The target is the FAD assembly factor SdhE from Paracoccaceae, and the binder is a nanobody. All structures and binding outcomes here come from prediction, and none has been measured.

Target sequence: MDSVFATGVAAAAPEASDRLKRLRLRCWRRGTREMDLILGPYADGPLGELDPDALDEFERLIEAEDQDLYRWVSAQAAPPPDLAPAVLRIRAHLGVG

Starting nanobody: QVQLQESGGGLVQAGSSLRLACAATGSISSMNSVGWYRQAPGKQRGMVAIILKGGIPLYADSVKGRFTISRDNAKNTVYLQMNSLKPEDTATYYCHAATATYTGGSVTINPYWGQGTQVTVSS

This is the structural model for those sequences.
């Protein structure tokens, strides 16, 4: 509740702030330790900096199953073309080439 | 500039173990990731194991349960313990470290690569 809320919430209108809060919950509550710890920190930092189109892409991306997400973000498989920009942003955040 | 130097590669029989080390001249604790990639002849370079800035390890599916990545921040060194080696693990293994910068949907990656160390696993 403390330091985490400052970066993602303070910059946005109320509806956008609520969207980010919901997305952060979805990211931290994926159900596997690896995916929680990949998506959670991303949602707490870079996610709040995305423009609306990039945020829409991300929201579509996290509908995917964790096995697919893991393989995509760790560069073990190519994502679908329409999700590739969102995956590449996460790979960049992780430092995965 | 970060410089990375790998050591520990070699020729071993299937089922054997090897431990790779990657010594860095800069602080690896400040990097978004640090770890190991590999490239076999005729294949694209792929992630093997990395440690994310928060200390979280990621592994390729093909090495989970057999390889363990670790780091010693005081020594600026990253290790890859490779157990139960298979011929398909044969590759040049590269140490890699990276930073990333975000600005409103834009991203910049600043990678650092070692020279590579050969691991050859015979059957």
């Amino acid at each position: 509740m403390d330091s985490v809320f400052a970066t993602g919430v303070a910059a946005a209108a109320p509806e956008a702030s609520d969207r980010l809060k919901r997305l952060r919950l979805r990211c931290w509550r994926r159900g596997t330790r690896e995916m929680d710890l990949i998506l959670g920190p991303y949602a707490d930092g870079p996610l709040g900096e995305l423009d609306p189109d990039a945020l829409d892409e991300f929201e579509r991306l996290i509908e995917a199953e964790d096995q697919d997400l893991y393989r995509w973000v760790s560069a073990q498989a190519a994502p679908p073309p329409d999700l590739a920009p969102a995956v590449l942003r996460i790979r960049a955040h992780l430092g995965v080439g | 500039q970060v410089q990375l130097q790998e050591s520990g590669g070699g020729l071993v029989q299937a089922g054997s173990s090897l431990r790779l080390a990657c010594a860095a001249t800069g602080s690896i604790s400040s990097m978004n990731s640090v770890g190991w990639y590999r490239q076999a002849p005729g294949k694209q370079r792929g992630m093997v194991a990395i440690i994310l800035k928060g200390g979280i390890p990621l592994y390729a599916d093909s090495v989970k349960g057999r390889f363990t990545i670790s780091r010693d921040n005081a020594k600026n060194t990253v290790y890859l313990q490779m157990n139960s080696l298979k011929p398909e693990d044969t590759a040049t293994y590269y140490c890699h470290a990276a930073t990333a910068t975000y600005t409103g949907g834009s991203v910049t990656i600043n990678p650092y690569w070692g020279q590579g160390t050969q691991v050859t696993v015979s059957s």

Residues are numbered sequentially along each chain, without an antibody numbering scheme. In the starting design, binder N32, S33 and Y37 hydrogen-bond to the backbone of the target's tail, H93 to G97, while CDR3 lies against target P46, A92, H93 and G95. CDR2 meets target L37, I38, Y70 and L94, and framework D61 forms a salt bridge with target R71.

Each step makes substitutions in the binder and is compared with the reference, the best design so far.

Up, down or flat: binding after L58S+V107N?

Prediction: Down, and the complex cannot be modelled reliably. L58 in CDR2 rests against target I38 and Y70, while V107 in CDR3 has no lasting contact. Small, polar serine probably leaves that hydrophobic patch uncovered, though either substitution could contribute.

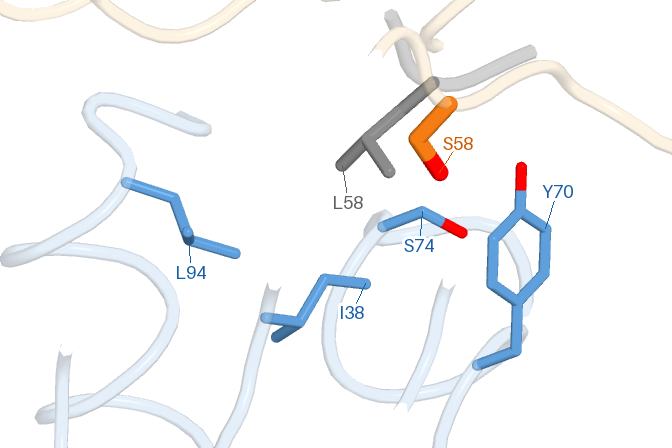
L58S overlaid on the earlier pose near target I38 and Y70, with the old side chain gray, the new one orange and target residues blue. In every panel, a dashed line is a polar contact in that particular model; a bond that most other predictions lack is treated as absent in the text.

Does the I56H+Y102H variant gain or lose affinity?

Prediction: It loses affinity, and its placement is uncertain. In the reference, I56 in CDR2 touches target L37, and Y102 in CDR3 covers target P46 and H93. More polar histidines may suit these surfaces less well.

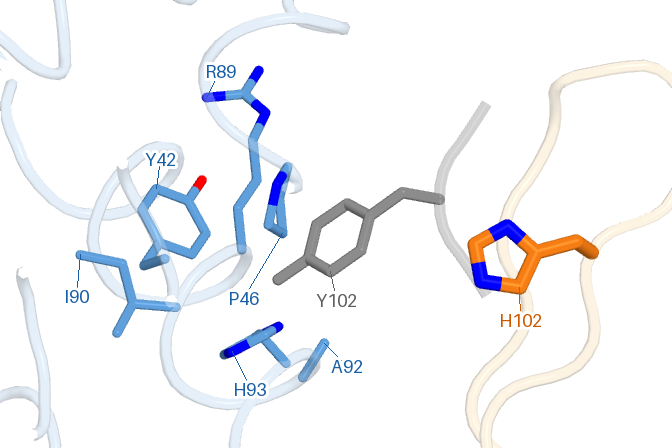
Y102H overlaid on the earlier pose near target P46, A92 and H93.

Is L52I+N110Y tolerated without loss of affinity?

Prediction: Yes, and affinity improves greatly, making this the reference. Isoleucine keeps leucine's contact with target L94, and position 110 in CDR3 stays off the target. Branching nearer the backbone may improve the fit at 52, but this step cannot divide the credit.

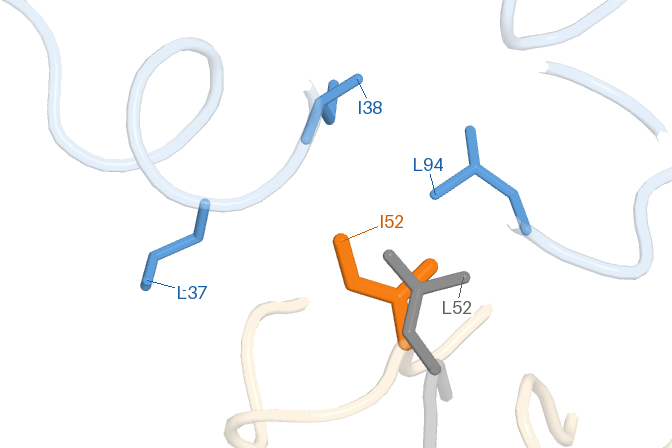
L52I beside target L37, I38 and L94.

Good or bad for binding: I109V?

Prediction: Good, and it becomes the reference. Both side chains at this CDR3 position lean on target A92. Valine keeps the contact with one carbon fewer, so the contacts do not explain the gain.

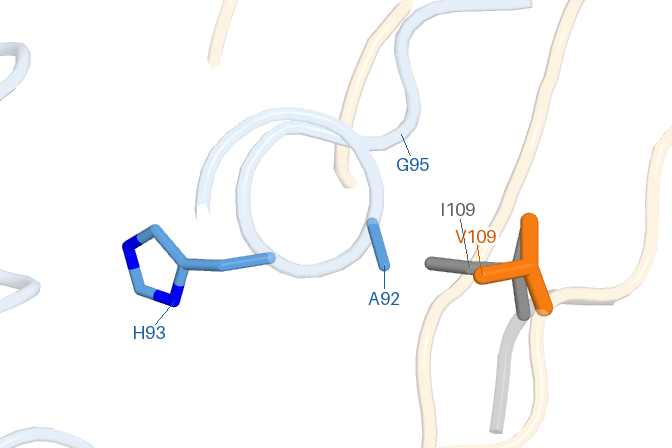
I109V beside target A92, H93 and G95.

Does binding go up, down or stay flat after I52V+G104V?

Prediction: Far down, with no dependable model of the complex. Valine shortens the side chain that meets target L94. G104 has no regular contact, but replacing glycine could restrict CDR3, so both substitutions are suspects.

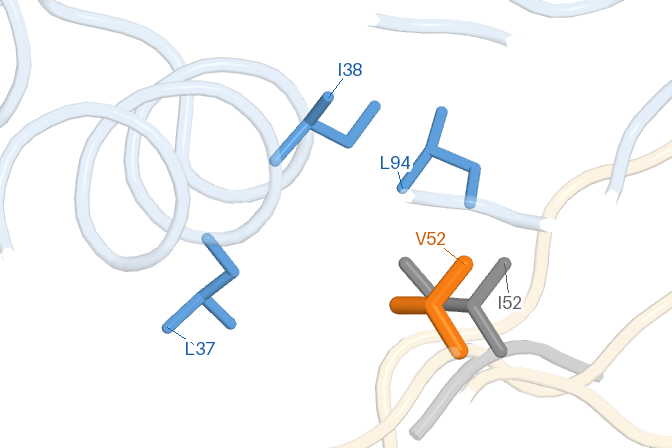
I52V with target L37, I38 and L94.

Does H96Q gain or lose affinity for the target?

Prediction: It loses a great deal. Binder H96, at the base of CDR3, only grazes target G95, V96 and G97, and glutamine grazes just G95. Binder V109 picks up target G95, but Y37 loses its hydrogen bond and packing with target G97, and Y102 leaves target P46. The histidine may help position its neighbours.

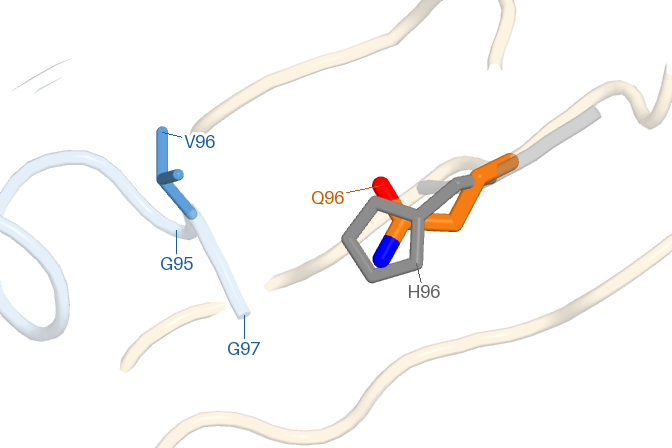
H96Q beside target G95, V96 and G97.

Is A98V tolerated without loss of affinity?

Prediction: No, affinity falls sharply. Both residues at this CDR3 position touch target G95, but binder L58 loses a contact with target E34. Glycine lets a partner approach closely, so valine's extra bulk may displace the binder.

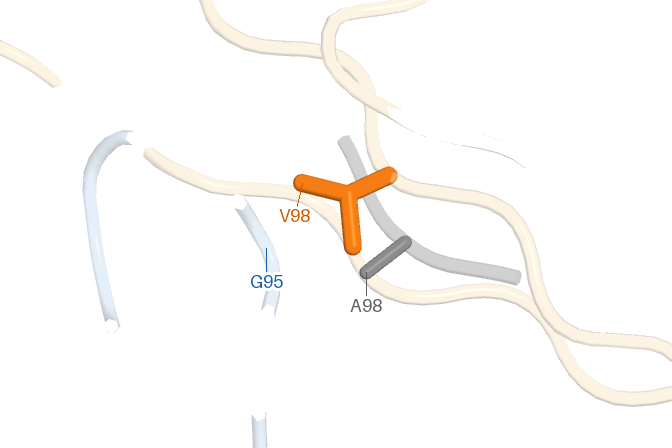
A98V beside target G95.

Good or bad for binding: I52L+G105Y?

Prediction: Very bad. Leucine still meets target L94, and tyrosine brushes target E49 where the CDR3 glycine had no lasting contact. Binder L58 slips off target E34. The large ring appears to add little, though its effect is mixed with that of leucine.

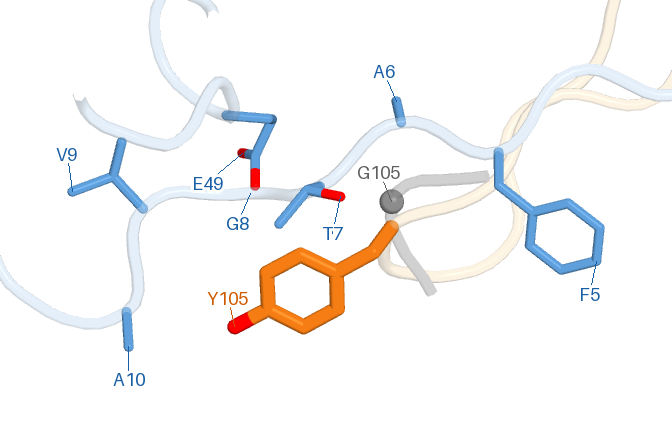
G105Y with target E49 and the stretch from F5 to A10.

Up, down or flat: binding after A100L+Y102K?

Prediction: Far down, and the binding mode is unresolved. In the reference CDR3, A100 skims target A92 and H93, and Y102 lies on target P46. Leucine may crowd the site, while charged, flexible lysine lacks a flat face to lay against proline.

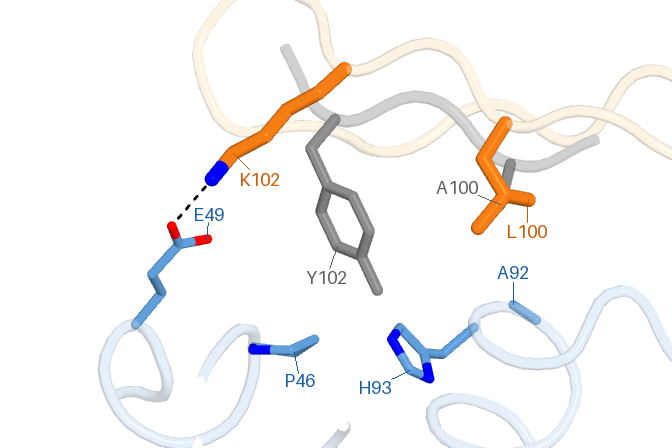
Y102K and A100L with target P46, E49, A92 and H93.

Does the M31F variant gain or lose affinity?

Prediction: Neither; affinity is about the same, and the reference stays. Neither side chain at this CDR1 position engages the target consistently, so the ring apparently has nothing to bind.

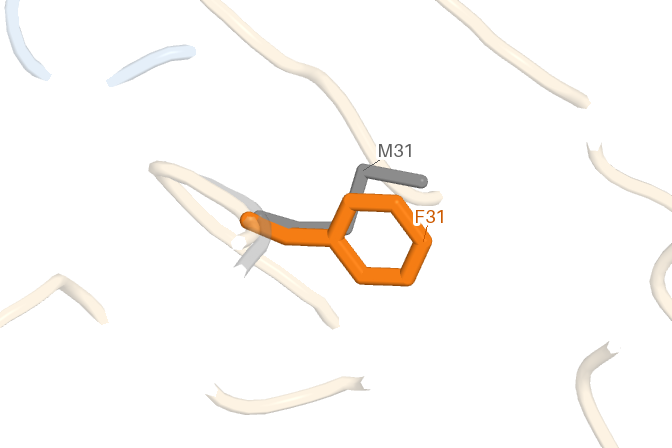
M31F, with no target residue close enough to draw.

Is G104A tolerated without loss of affinity?

Prediction: Yes, with affinity essentially unchanged, and it is not carried forward. Alanine, like glycine, stays clear of the target. CDR3 seems able to accept a small side chain here.

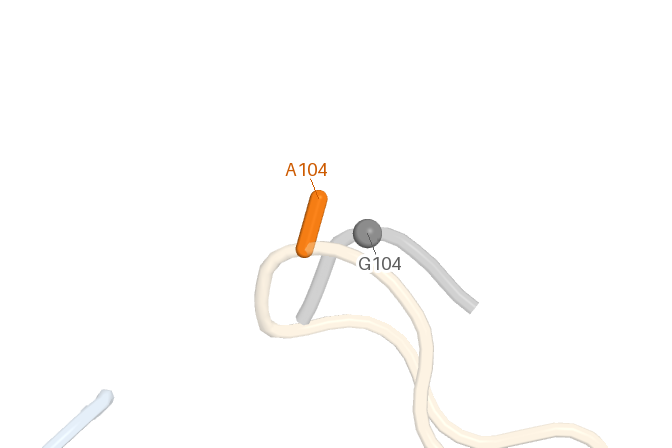
G104A, with no target residue within drawing range.

Good or bad for binding: N32L+S106T?

Prediction: Bad. In CDR1, leucine trades asparagine's hydrogen bond to the target H93 backbone for packing against target L94 and G95. Position 106 remains out of contact. Binder M47 and H96 gain contacts, but L58, Y102 and V107 lose target Y70, P46 and A92 respectively. The lost hydrogen bond may have helped align the interface.

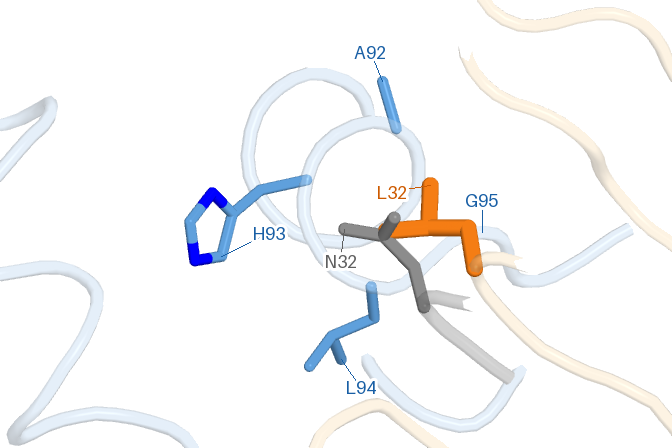
N32L beside target A92, H93, L94 and G95.

Is binding up, down or flat after T103Y+V109M?

Prediction: Up, and this becomes the reference. Valine lies against target A92, whereas long, flexible methionine also reaches target G95, V96 and G97. Binder V107 gains target P46 and H93. Position 103 has no steady partner either way, so methionine is the likelier cause, although it is not tested alone.

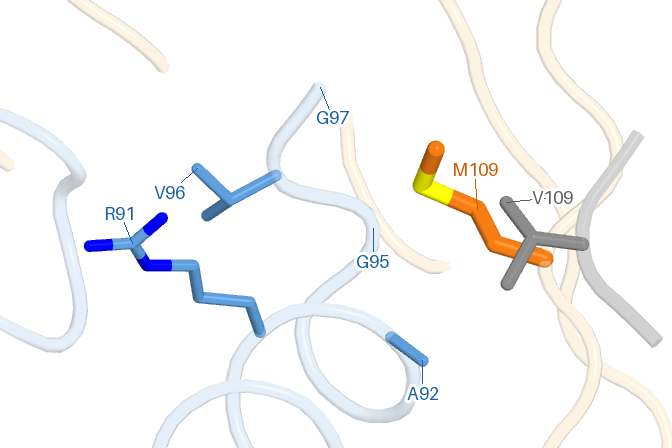
V109M beside target R91, A92, G95, V96 and G97.

Does S33R+L58Y gain or lose affinity for the target?

Prediction: It loses heavily, and no trustworthy arrangement emerges. In the reference, binder S33 nestles against target G95 and hydrogen-bonds to its backbone, while L58 fits against target E34, I38 and Y70. Both replacements are larger and may overfill these sites.

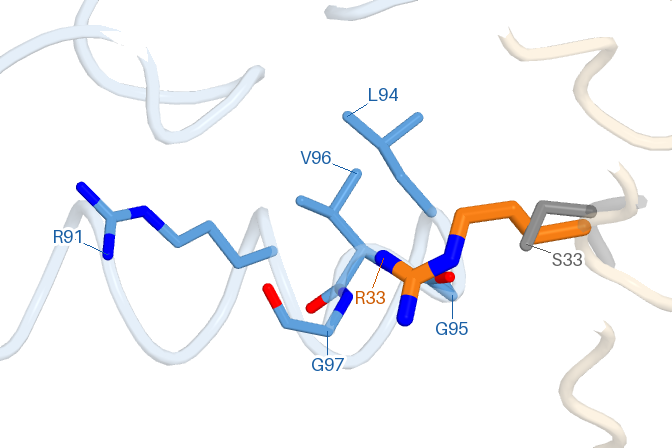
S33R overlaid on the earlier pose near target R91, L94, G95, V96 and G97.

Is G104R tolerated without loss of affinity?

Prediction: Yes, with affinity about the same, so the reference stays. Glycine only grazes target E49, whereas the backbones of binder R104 and G105 hydrogen-bond to it. Binder I52 also gains target I38. Arginine forms no salt bridge, and the added contacts bring no clear benefit.

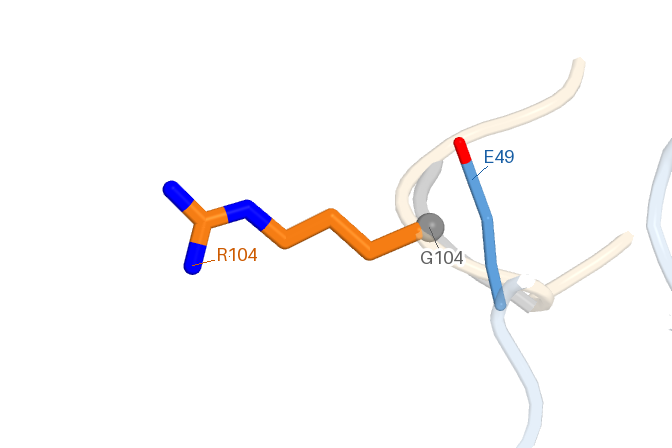
G104R beside target E49.

Good or bad for binding: N32D+I52T?

Prediction: Very bad. Aspartate loses the hydrogen bond to the target H93 backbone and only skims target L94, plausibly because it lacks asparagine's amide donor. Threonine keeps contact with target L94 but brings a hydroxyl to a hydrophobic site. Binder I50 gains target V96 and M47 shifts from target Q76 to S74, while Y37 and I56 lose packing with target G97 and R33 respectively.

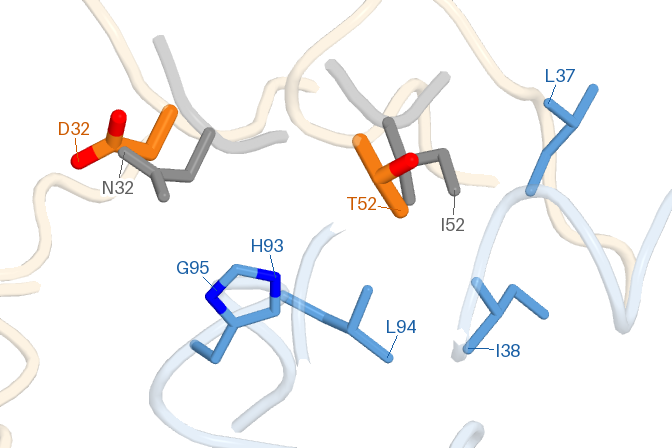
I52T and N32D with target L37, I38, H93, L94 and G95.

Up, down or flat: binding after I52L?

Prediction: Down. Both isomers touch target L94, so the difference probably lies in shape. This isolated reversal suggests that isoleucine supplied at least part of the gain from L52I+N110Y.

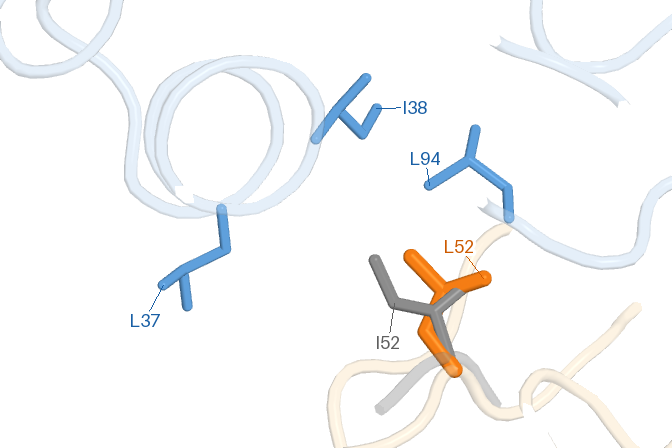
I52L beside target L37, I38 and L94.

Does the H96Y+Y102L variant gain or lose affinity?

Prediction: It loses affinity. Binder Y96 hydrogen-bonds to the backbone of target G95 and G97, which histidine only brushes. L102 touches target P46 and E49 but cannot make the hydrogen bond that Y102 now forms with target H93. Binder Y37 and L58 also lose packing with target G97 and E34 respectively. The new bonds apparently do not repay these losses.

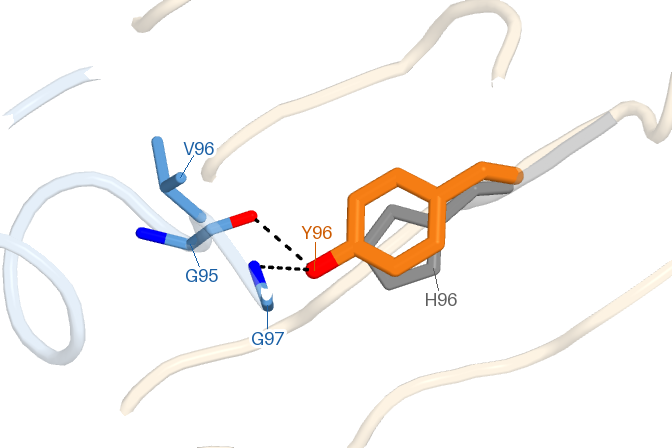
H96Y beside target G95, V96 and G97.

Is Y102E+M109L tolerated without loss of affinity?

Prediction: No, the loss is large. Glutamate gives up tyrosine's contacts with target P46 and H93, and leucine keeps only target G95 from the stretch methionine covers. Binder M47 gains target S74, but I56 and L58 both leave target E34, and I56 also leaves target R33. CDR3's weaker hold may unsettle CDR2.

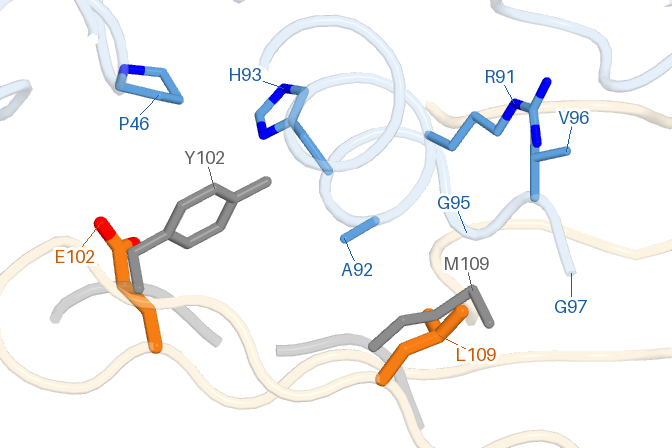
M109L and Y102E with target P46, A92, H93, G95, V96 and G97.

The best design overall is the reference set by T103Y+V109M, which differs from the start by L52I+T103Y+I109M+N110Y. It is predicted to bind far better than the start, and its interface is modelled with confidence.

Final nanobody: QVQLQESGGGLVQAGSSLRLACAATGSISSMNSVGWYRQAPGKQRGMVAIIIKGGIPLYADSVKGRFTISRDNAKNTVYLQMNSLKPEDTATYYCHAATATYYGGSVTMYPYWGQGTQVTVSS

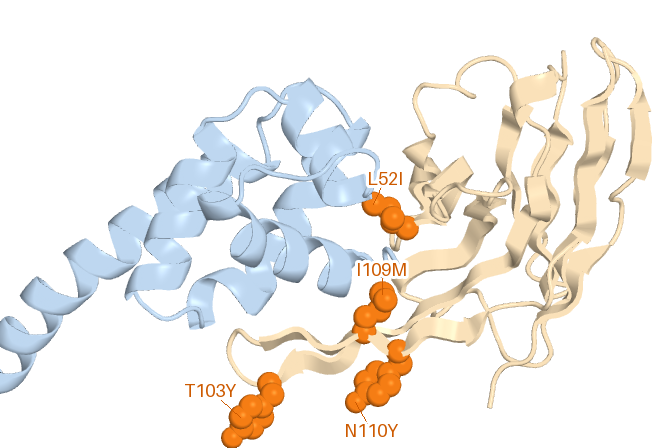
The final complex, with the target pale blue, the binder pale orange and side chains that differ from the start as orange spheres.

The predictions favor a binder that holds the target's tail through backbone hydrogen bonds from N32, S33 and Y37, with small A98 against target G95 and H96 kept nearby. They favor aliphatic side chains in CDR2: isoleucine at 52 against target L94, I56 against target L37, and L58 against target E34, I38 and Y70. In CDR3, the favored design has a tyrosine ring at 102 over target P46, supported by V107, and a long methionine at 109 along the tail. The salt bridge from binder D61 to target R71 persists but is never tested.

The predictions argue against extra bulk at binder position 98 and, less firmly because those substitutions come in pairs, against bulk at 33, loss of the amide at 32, and polar or charged replacements at 52, 56, 58 and 102. The single substitutions at 31 and 104 make little difference, and extra contacts alone are no assurance of better predicted binding.